A nanobody against shikimate kinase from Lactobacillales

The nanobody covers a largely helical surface of shikimate kinase from Lactobacillales, together with a neighbouring loop and the nearby ends of two strands. Hydrophobic and aromatic side chains lie exposed there among several acidic ones. All structures and outcomes here are computed predictions, and none is a laboratory measurement.

Target sequence: MKENIVLIGMPGSGKSTLARMLSNKLRMPMIDLDTEIETYTQKEISQLFEIGESHFRDIETEVAKKFALKKNLIISTGGGIILREENMRALQKNGIVIFLNRHIEKISDDVQIATRPLLKDGVERLQKLYVERIDLYHKYAHITIENNDNLIMALNEIIEALNAYVQKGTANEI

Starting nanobody sequence: DVQLQASGGGSVQAGGSLRLSCVASQNISDLEYMGWYRQVPGSQRERVALIAGKYTYYAGSVEGRFTISRDNAKNSIYLQMNNLKPEDSAVYYCRAYKRRFYWGQGTQVTVSS

Here is the predicted structure of the unmutated complex.
Amino acid sequence: MKENIVLIGMPGSGKSTLARMLSNKLRMPMIDLDTEIETYTQKEISQLFEIGESHFRDIETEVAKKFALKKNLIISTGGGIILREENMRALQKNGIVIFLNRHIEKISDDVQIATRPLLKDGVERLQKLYVERIDLYHKYAHITIENNDNLIMALNEIIEALNAYVQKGTANEI
Amino acid sequence: DVQLQASGGGSVQAGGSLRLSCVASQNISDLEYMGWYRQVPGSQRERVALIAGKYTYYAGSVEGRFTISRDNAKNSIYLQMNNLKPEDSAVYYCRAYKRRFYWGQGTQVTVSS
Repeated sequence: MKENIVLIGMPGSGKSTLARMLSNKLRMPMIDLDTEIETYTQKEISQLFEIGESHFRDIETEVAKKFALKKNLIISTGGGIILREENMRALQKNGIVIFLNRHIEKISDDVQIATRPLLKDGVERLQKLYVERIDLYHKYAHITIENNDNLIMALNEIIEALNAYVQKGTANEI
Repeated sequence: DVQLQASGGGSVQAGGSLRLSCVASQNISDLEYMGWYRQVPGSQRERVALIAGKYTYYAGSVEGRFTISRDNAKNSIYLQMNNLKPEDSAVYYCRAYKRRFYWGQGTQVTVSS
């Protein structure tokens, strides 16, 4: 029986915020894998990438597998978690994987407001990541939630989808 | 619901060109993204190209040879396939996403040596 909730999605899709809201609503502990990687290594994510992307991805896999073994945990993941199948197989074993799909134009609008001098380069990078990754997010997700309006609507949709998923799994186990 | 109709397949010699078309039953500006996928018998469908707004993605095996495009007025996407190789032979499918996936029927592409 799956006891973890795993949030995947693009940078800026609201994963950390919705993980915190879901944690409060369901009274479940949560972690952010990027924060846990920084604690584990005593380095910032950017410093790990300076060593090499594969170095970061190896650590990401190690930390993801560690937390995937826990129970009753909400796991907010980095945007690149889906790039390695072994990450997702580990997370799927005890977890329901939820893809938070926020429309790329909404994410791009937030970047433009926050990082105005970097507007075109930041938006182009996000859109390139989107087309590169969108099929992987869909491939590994058990549930897809659209997060394009407000966070309370998205939270309620997550809870409804989790309840339906658990009920469907329970019915099949009879 | 979105209905997709793919066409434009056929037989061509290696080095030749084909253009695939996919017509949607709804305004394609309302779709989050669309793409082309292909399947060789006995294999899984593989992604060939994606288009989301003005941004495109290509599989490494087709990059530089294939071009995906869209025409909102005709509710269509296209796949221009140049310099075709025998390994490009497959059934080609178009796909769209809006809250769920919609698939077109396949169109056969056969490239002979």

Residues are numbered sequentially along each chain, without an antibody numbering scheme. In the starting model, the binder's Y33 in CDR1 lies against the target's Y130, I134 and H138, while E32 hydrogen bonds to the target's N101 and Y130. In CDR2, A52, Y55 and Y57 cover the target's Y130, Q127, V131 and E132. The target's D135 is met by Y37 and R47 of the framework and R95 of CDR3, and CDR3 also rests Y97 and F101 on the target's H138. Each trial makes substitutions in the best design so far, called the parent, and is compared with it.

Trial 1 combines E32Q and Y33D in CDR1 with F101I in CDR3, and is predicted to be severely damaging. The model cannot place the variant reliably, so only the old contacts are informative. Y33D trades a ring lying across the target's Y130, I134 and H138 for a short, charged group, and F101I takes another ring off H138. E32Q removes a charge near the target's E146. Lost packing is a plausible cause, but the effects cannot be separated. The starting design remains the parent.

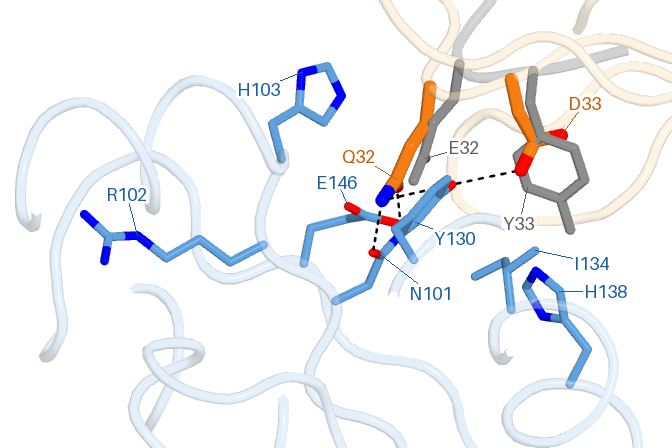
E32Q and Y33D near the target's N101, Y130, I134, H138 and E146, with old side chains in gray, new ones in orange and target residues in blue. Here and below, any dashes link polar atoms that lie close in one sampled model; the discussion ignores those that don't recur across predictions.

Trial 2 makes L50I, G53L and Y58S, all in CDR2, and the result is expected to be a stronger binder. L50 only grazed the target's V131, I134 and D135, whereas I50 settles against V131. G53 had no lasting contact, and L53 now leans on the target's E105. Position 58 stays off the target with either residue. The added packing may outweigh the loss of the binder's Y33 hydrogen bond to H138 and of R47's links to D135 and the V131 backbone. No single substitution can be credited, and all three are carried forward.

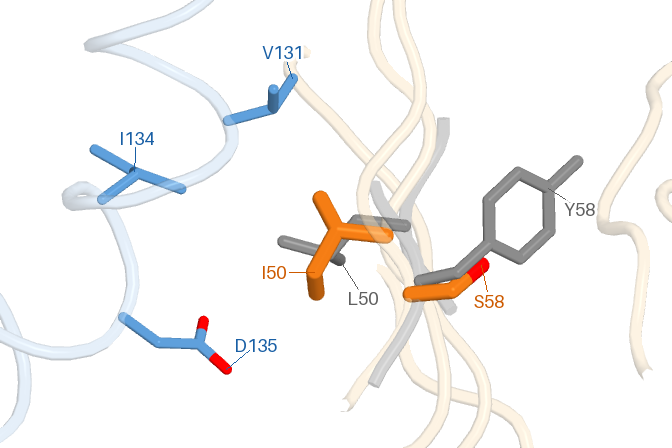
L50I and Y58S, shown with the target's V131, I134 and D135.

Trial 3 pairs I50W and T56N in CDR2 with Y97L in CDR3. The set is predicted to be highly damaging, and no dependable binding arrangement emerges. Tryptophan may be too large for the spot where I50 meets the target's V131, and leucine cannot keep Y97's hydrogen bond to the target's E146 or offer a ring to H138. T56 had only brushed V131. Any of these could contribute, and none is kept.

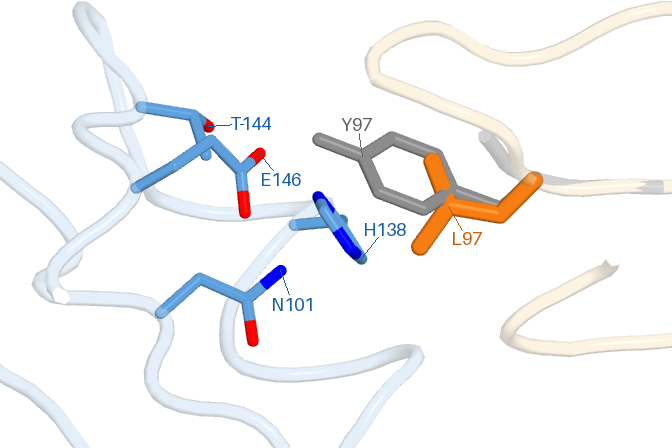
Y97L, with the variant laid onto the parent's pose, beside the target's N101, H138, T144 and E146.

Trial 4 makes E32Q in CDR1 and I50L and K54E in CDR2, giving what is expected to be a weaker binder. Q32 keeps its predecessor's contacts with the target's N101 and H103, adds a hydrogen bond to Y130 and carries no charge to repel E146. L50 reaches the target's I134 as well as V131, and position 54 has no stable contact before or after. Elsewhere the binder's R47 recovers its earlier links, while Y33 exchanges its D135 hydrogen bond and H138 packing for a hydrogen bond to H138. These contacts offer no clear reason for the decline, and the parent stands.

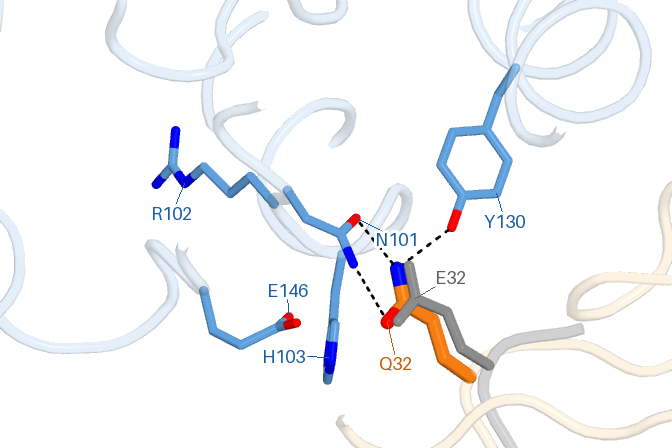
E32Q among the target's N101, R102, H103, Y130 and E146.

In trial 5, I50M alone is predicted to be damaging. The longer methionine spreads from the target's V131 to Y130 and I134, but its neighbours shift. The binder's Y33 loses its D135 hydrogen bond and its packing on H138, and Y37 no longer rests on D135. New hydrogen bonds from Y33 to H138 and from R47 to the V131 backbone apparently do not compensate. A compact, branched side chain may seat this part of CDR2 better than a flexible one, and I50 stays.

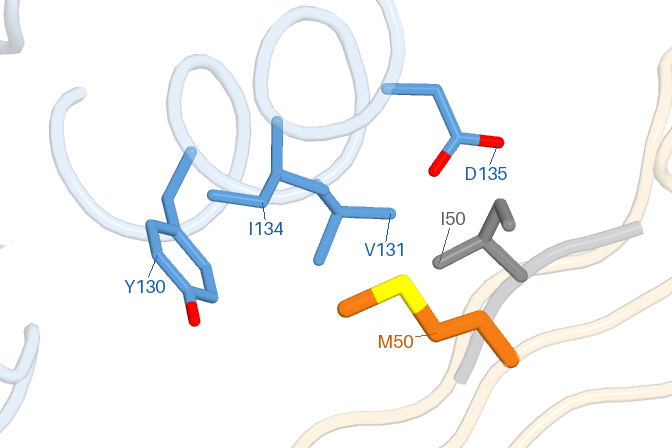
I50M with the target's Y130, V131, I134 and D135.

Trial 6, R99L in CDR3, is predicted to be tolerated, with essentially no change. R99 only skimmed the target's E146, and leucine lies against it. Since the arginine formed no salt bridge, there was probably little to lose by removing its charge. The parent keeps R99.

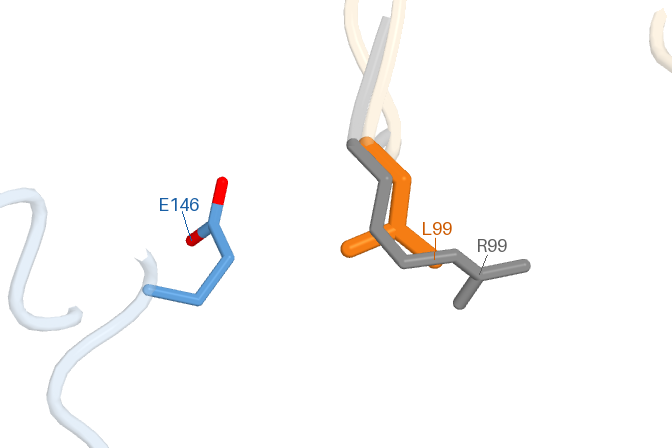
R99L beside the target's E146.

With Y57A in CDR2, trial 7 is expected to be a weaker binder. The tyrosine covered the target's V131 and E132, while alanine hardly reaches V131, and the binder's R47 loses its hydrogen bond to the E132 backbone. The ring seems to supply useful packing and may also steady the neighbouring framework contact, so it is retained.

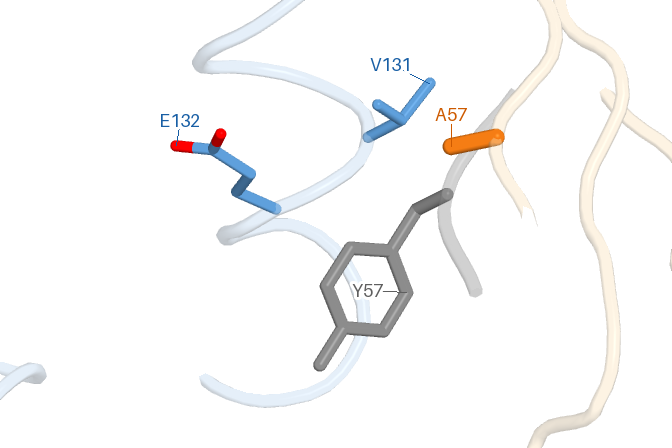
Y57A near the target's V131 and E132.

Trial 8 tests Y55G, also in CDR2, which is predicted to be very damaging. The model finds no convincing placement for the variant. Y55 lay along the target's E124, Q127 and V131, on successive turns of one helix, and hydrogen bonded to Q127. Glycine removes that whole surface and may loosen the loop. Because it is the only substitution, the result marks Y55 as a likely anchor, and the parent is unchanged.

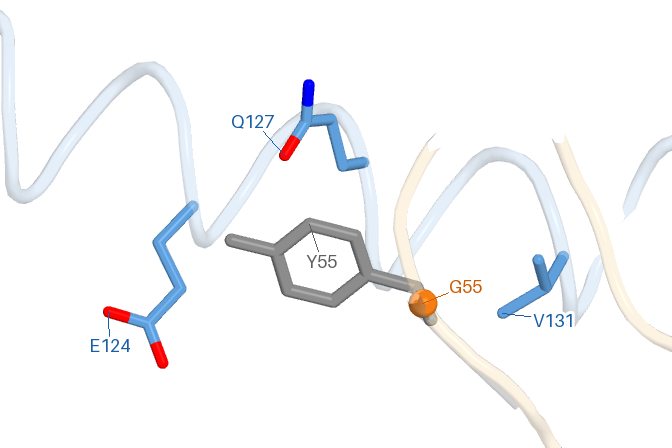
Y55G, with the variant laid onto the parent's pose, beside the target's E124, Q127 and V131.

Trial 9 introduces A52W in CDR2 and is expected to give a much weaker binder, whose position on the target is uncertain. The methyl group of A52 sits directly against the target's Y130. An indole probably cannot fit there without pushing the surfaces apart, and alanine stays.

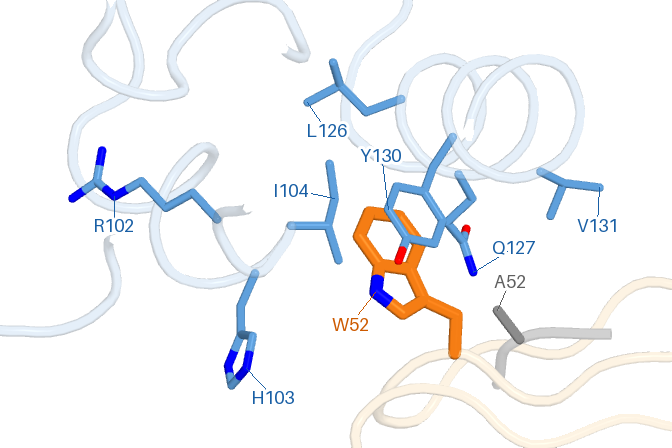
A52W amid the target's H103, I104, L126, Q127, Y130 and V131.

Trial 10 makes E32Q by itself, and it is predicted to be damaging. Q32 gives up the hydrogen bond to the target's N101, bonds to the I104 backbone and packs against H103, I104 and Y130. The binder's Y33, R47 and L53 pick up contacts, but Y33 and Y37 both lose hydrogen bonds to D135, and Y33 leaves H138. Removing the like charge near the target's E146 thus brings no net benefit, perhaps because the acidic group helps to position CDR1. The substitution is dropped.

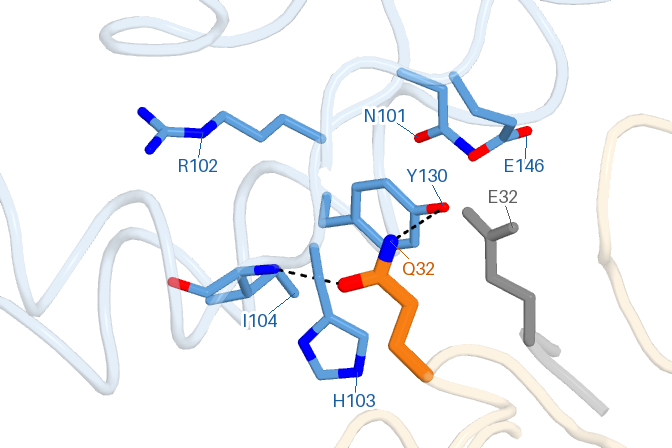
E32Q with the target's N101, H103, I104, Y130 and E146.

Trial 11 brings together E32M and Y33Q in CDR1 and Y55N in CDR2, a combination predicted to be severely damaging. No trustworthy complex results. Methionine cannot replace E32's hydrogen bond to the target's N101, glutamine puts a polar group where Y33 covered I134 and H138, and asparagine is too short to span Y55's stretch of helix. The last would agree with trial 8, though the blame cannot be apportioned. The parent is kept.

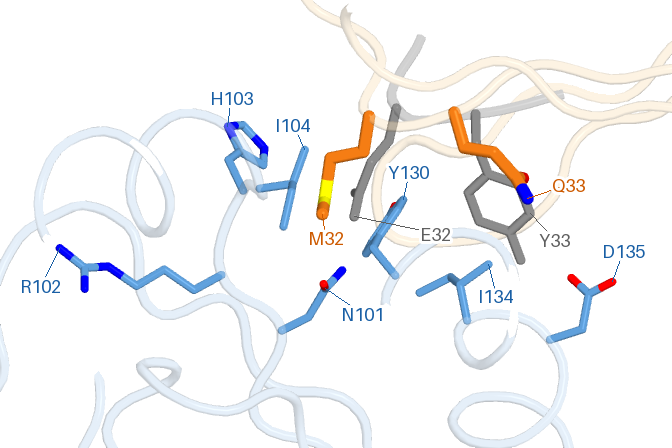
Y33Q and E32M near the target's N101, H103, I104, Y130, I134 and D135.

Trial 12 makes Y55L in CDR2 with R99Q and F101I in CDR3. This variant is expected to be a far weaker binder, and the model cannot settle on how it sits. Aliphatic groups replace the rings that lay on the target's Q127 helix and on H138. Position 99 accepted leucine earlier, so the lost rings are the likelier cause, although neither substitution is tested alone. All three are discarded.

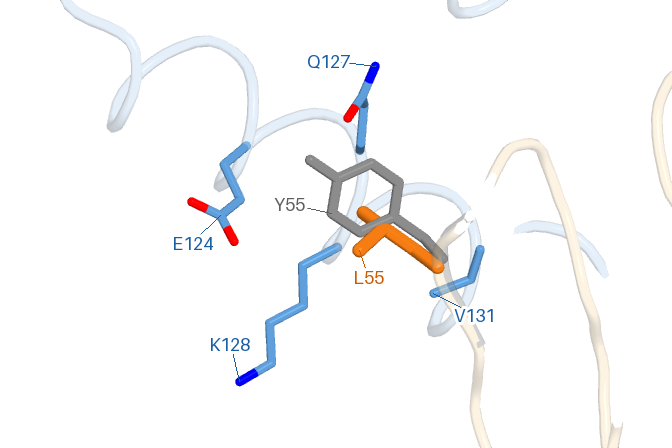
Y55L alongside the target's E124, Q127, K128 and V131.

In trial 13, A52M is predicted to be damaging. Methionine keeps the contact with the target's Y130 and extends to Q127, but the binder's Y33 loses its hold on D135 and H138, and R47 loses the E132 backbone. Together with A52W, this suggests a tight site where a flexible side chain fits at a cost and a large rigid one does not fit. A52 remains.

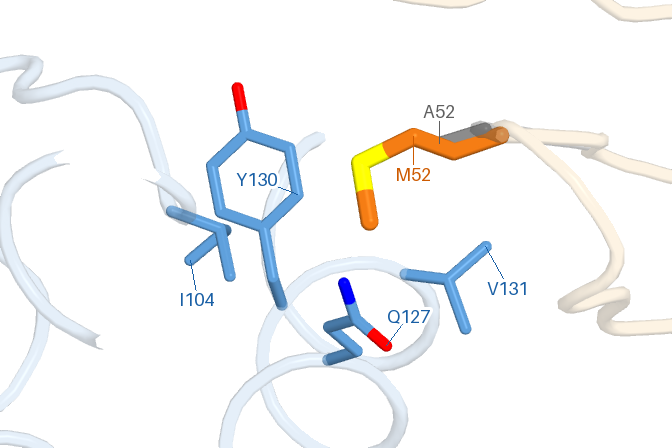
A52M with the target's I104, Q127, Y130 and V131.

Trial 14 shortens the CDR1 acid with E32D, and this is predicted to be advantageous. E32 hydrogen bonded to the target's N101 and rested on H103, whereas D32 hydrogen bonds to H103 itself. It still lies near the like-charged E146. Set beside E32Q, the result suggests that a carboxylate suits this site and that a shorter reach places it better against the histidine. The D32 variant becomes the parent.

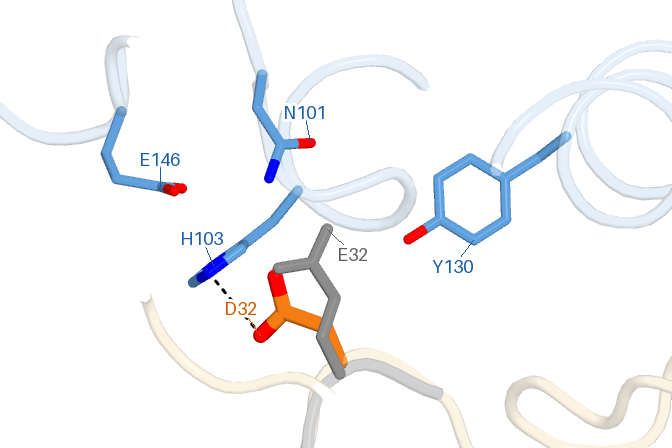
E32D among the target's N101, H103, Y130 and E146.

Trial 15 reverses a CDR2 charge with K54E, and a weaker binder is expected. K54 had no persistent contact, and E54 only grazes the target's Q127. The binder's D32 and L53 gain packing and D32 moves away from E146, while Y33 loses its contacts with Y130 and D135. The local contacts explain little, though an extra negative charge may be unwelcome facing an acidic surface. Lysine is retained.

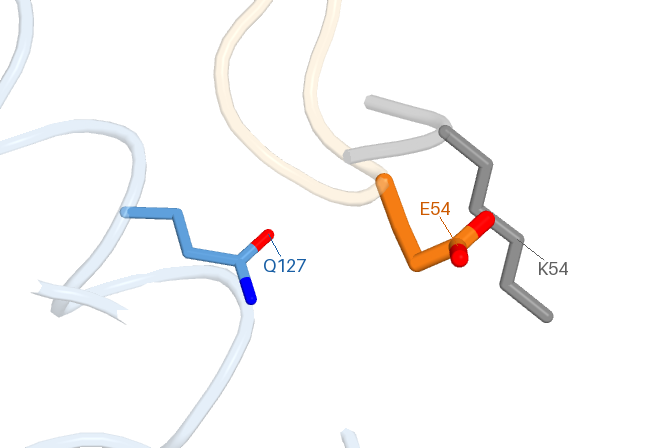
K54E near the target's Q127, with the old binder laid onto the new pose.

Trial 16 makes Y33L in CDR1, which is predicted to be advantageous. Y33 spanned the target's Y130, I134 and H138 and hydrogen bonded to D135, while L33 concentrates on Y130 and V131. The binder's D32 now packs against I104 and Y130 and is clear of E146, and L53 also reaches I104, although Y37 loses contact with D135. A smaller hydrophobic side chain may let CDR1 and CDR2 settle closer to the I104 side of the site. The substitution is kept.

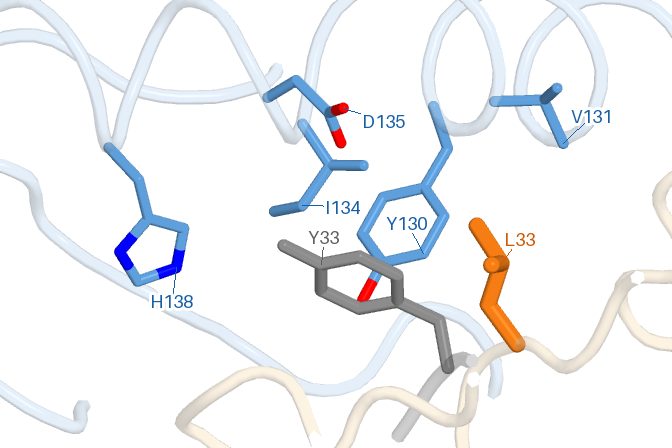
Y33L with the target's Y130, V131, I134, D135 and H138.

This variant is the best overall, carrying E32D, Y33L, L50I, G53L and Y58S. It is expected to be a much stronger binder than the starting design, and its interface is modelled with confidence.

Final nanobody sequence: DVQLQASGGGSVQAGGSLRLSCVASQNISDLDLMGWYRQVPGSQRERVAIIALKYTYSAGSVEGRFTISRDNAKNSIYLQMNNLKPEDSAVYYCRAYKRRFYWGQGTQVTVSS

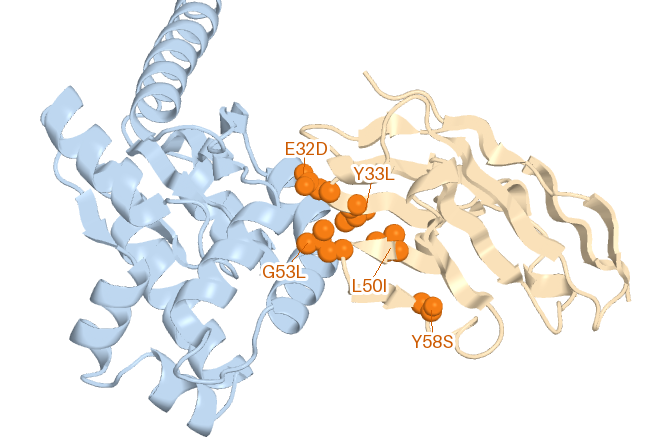
The whole final complex, with the target in pale blue, the binder in pale orange and the side chains that differ from the start as orange spheres.

The predictions favor close hydrophobic cover of the target's Y130 and V131, with leucine at binder position 33, isoleucine at 50 and a side chain as small as alanine at 52. They favor a short acid at 32 to meet the target's H103, and tyrosine at 55 along the helix bearing Q127. Y57 was also worth keeping when tested, although it has no steady contact in the final model. L53 covers the target's I104, E105 and Q127, but its benefit was never isolated. In CDR3, the final model has R95 in a salt bridge with the target's D135, and the rings of Y97 and F101 over I134 and H138. Those rings were replaced only alongside other substitutions, so keeping them is prudent, though their individual value is unknown. Position 99 appears to allow some freedom.

The predictions argue against bulk at 52, methionine at 50, glutamine at 32, glutamate at 54, and stripping the ring from 55 or 57. Longer side chains that touched more of the target often displaced their neighbours, so what the model favors here is a side chain sized to its place.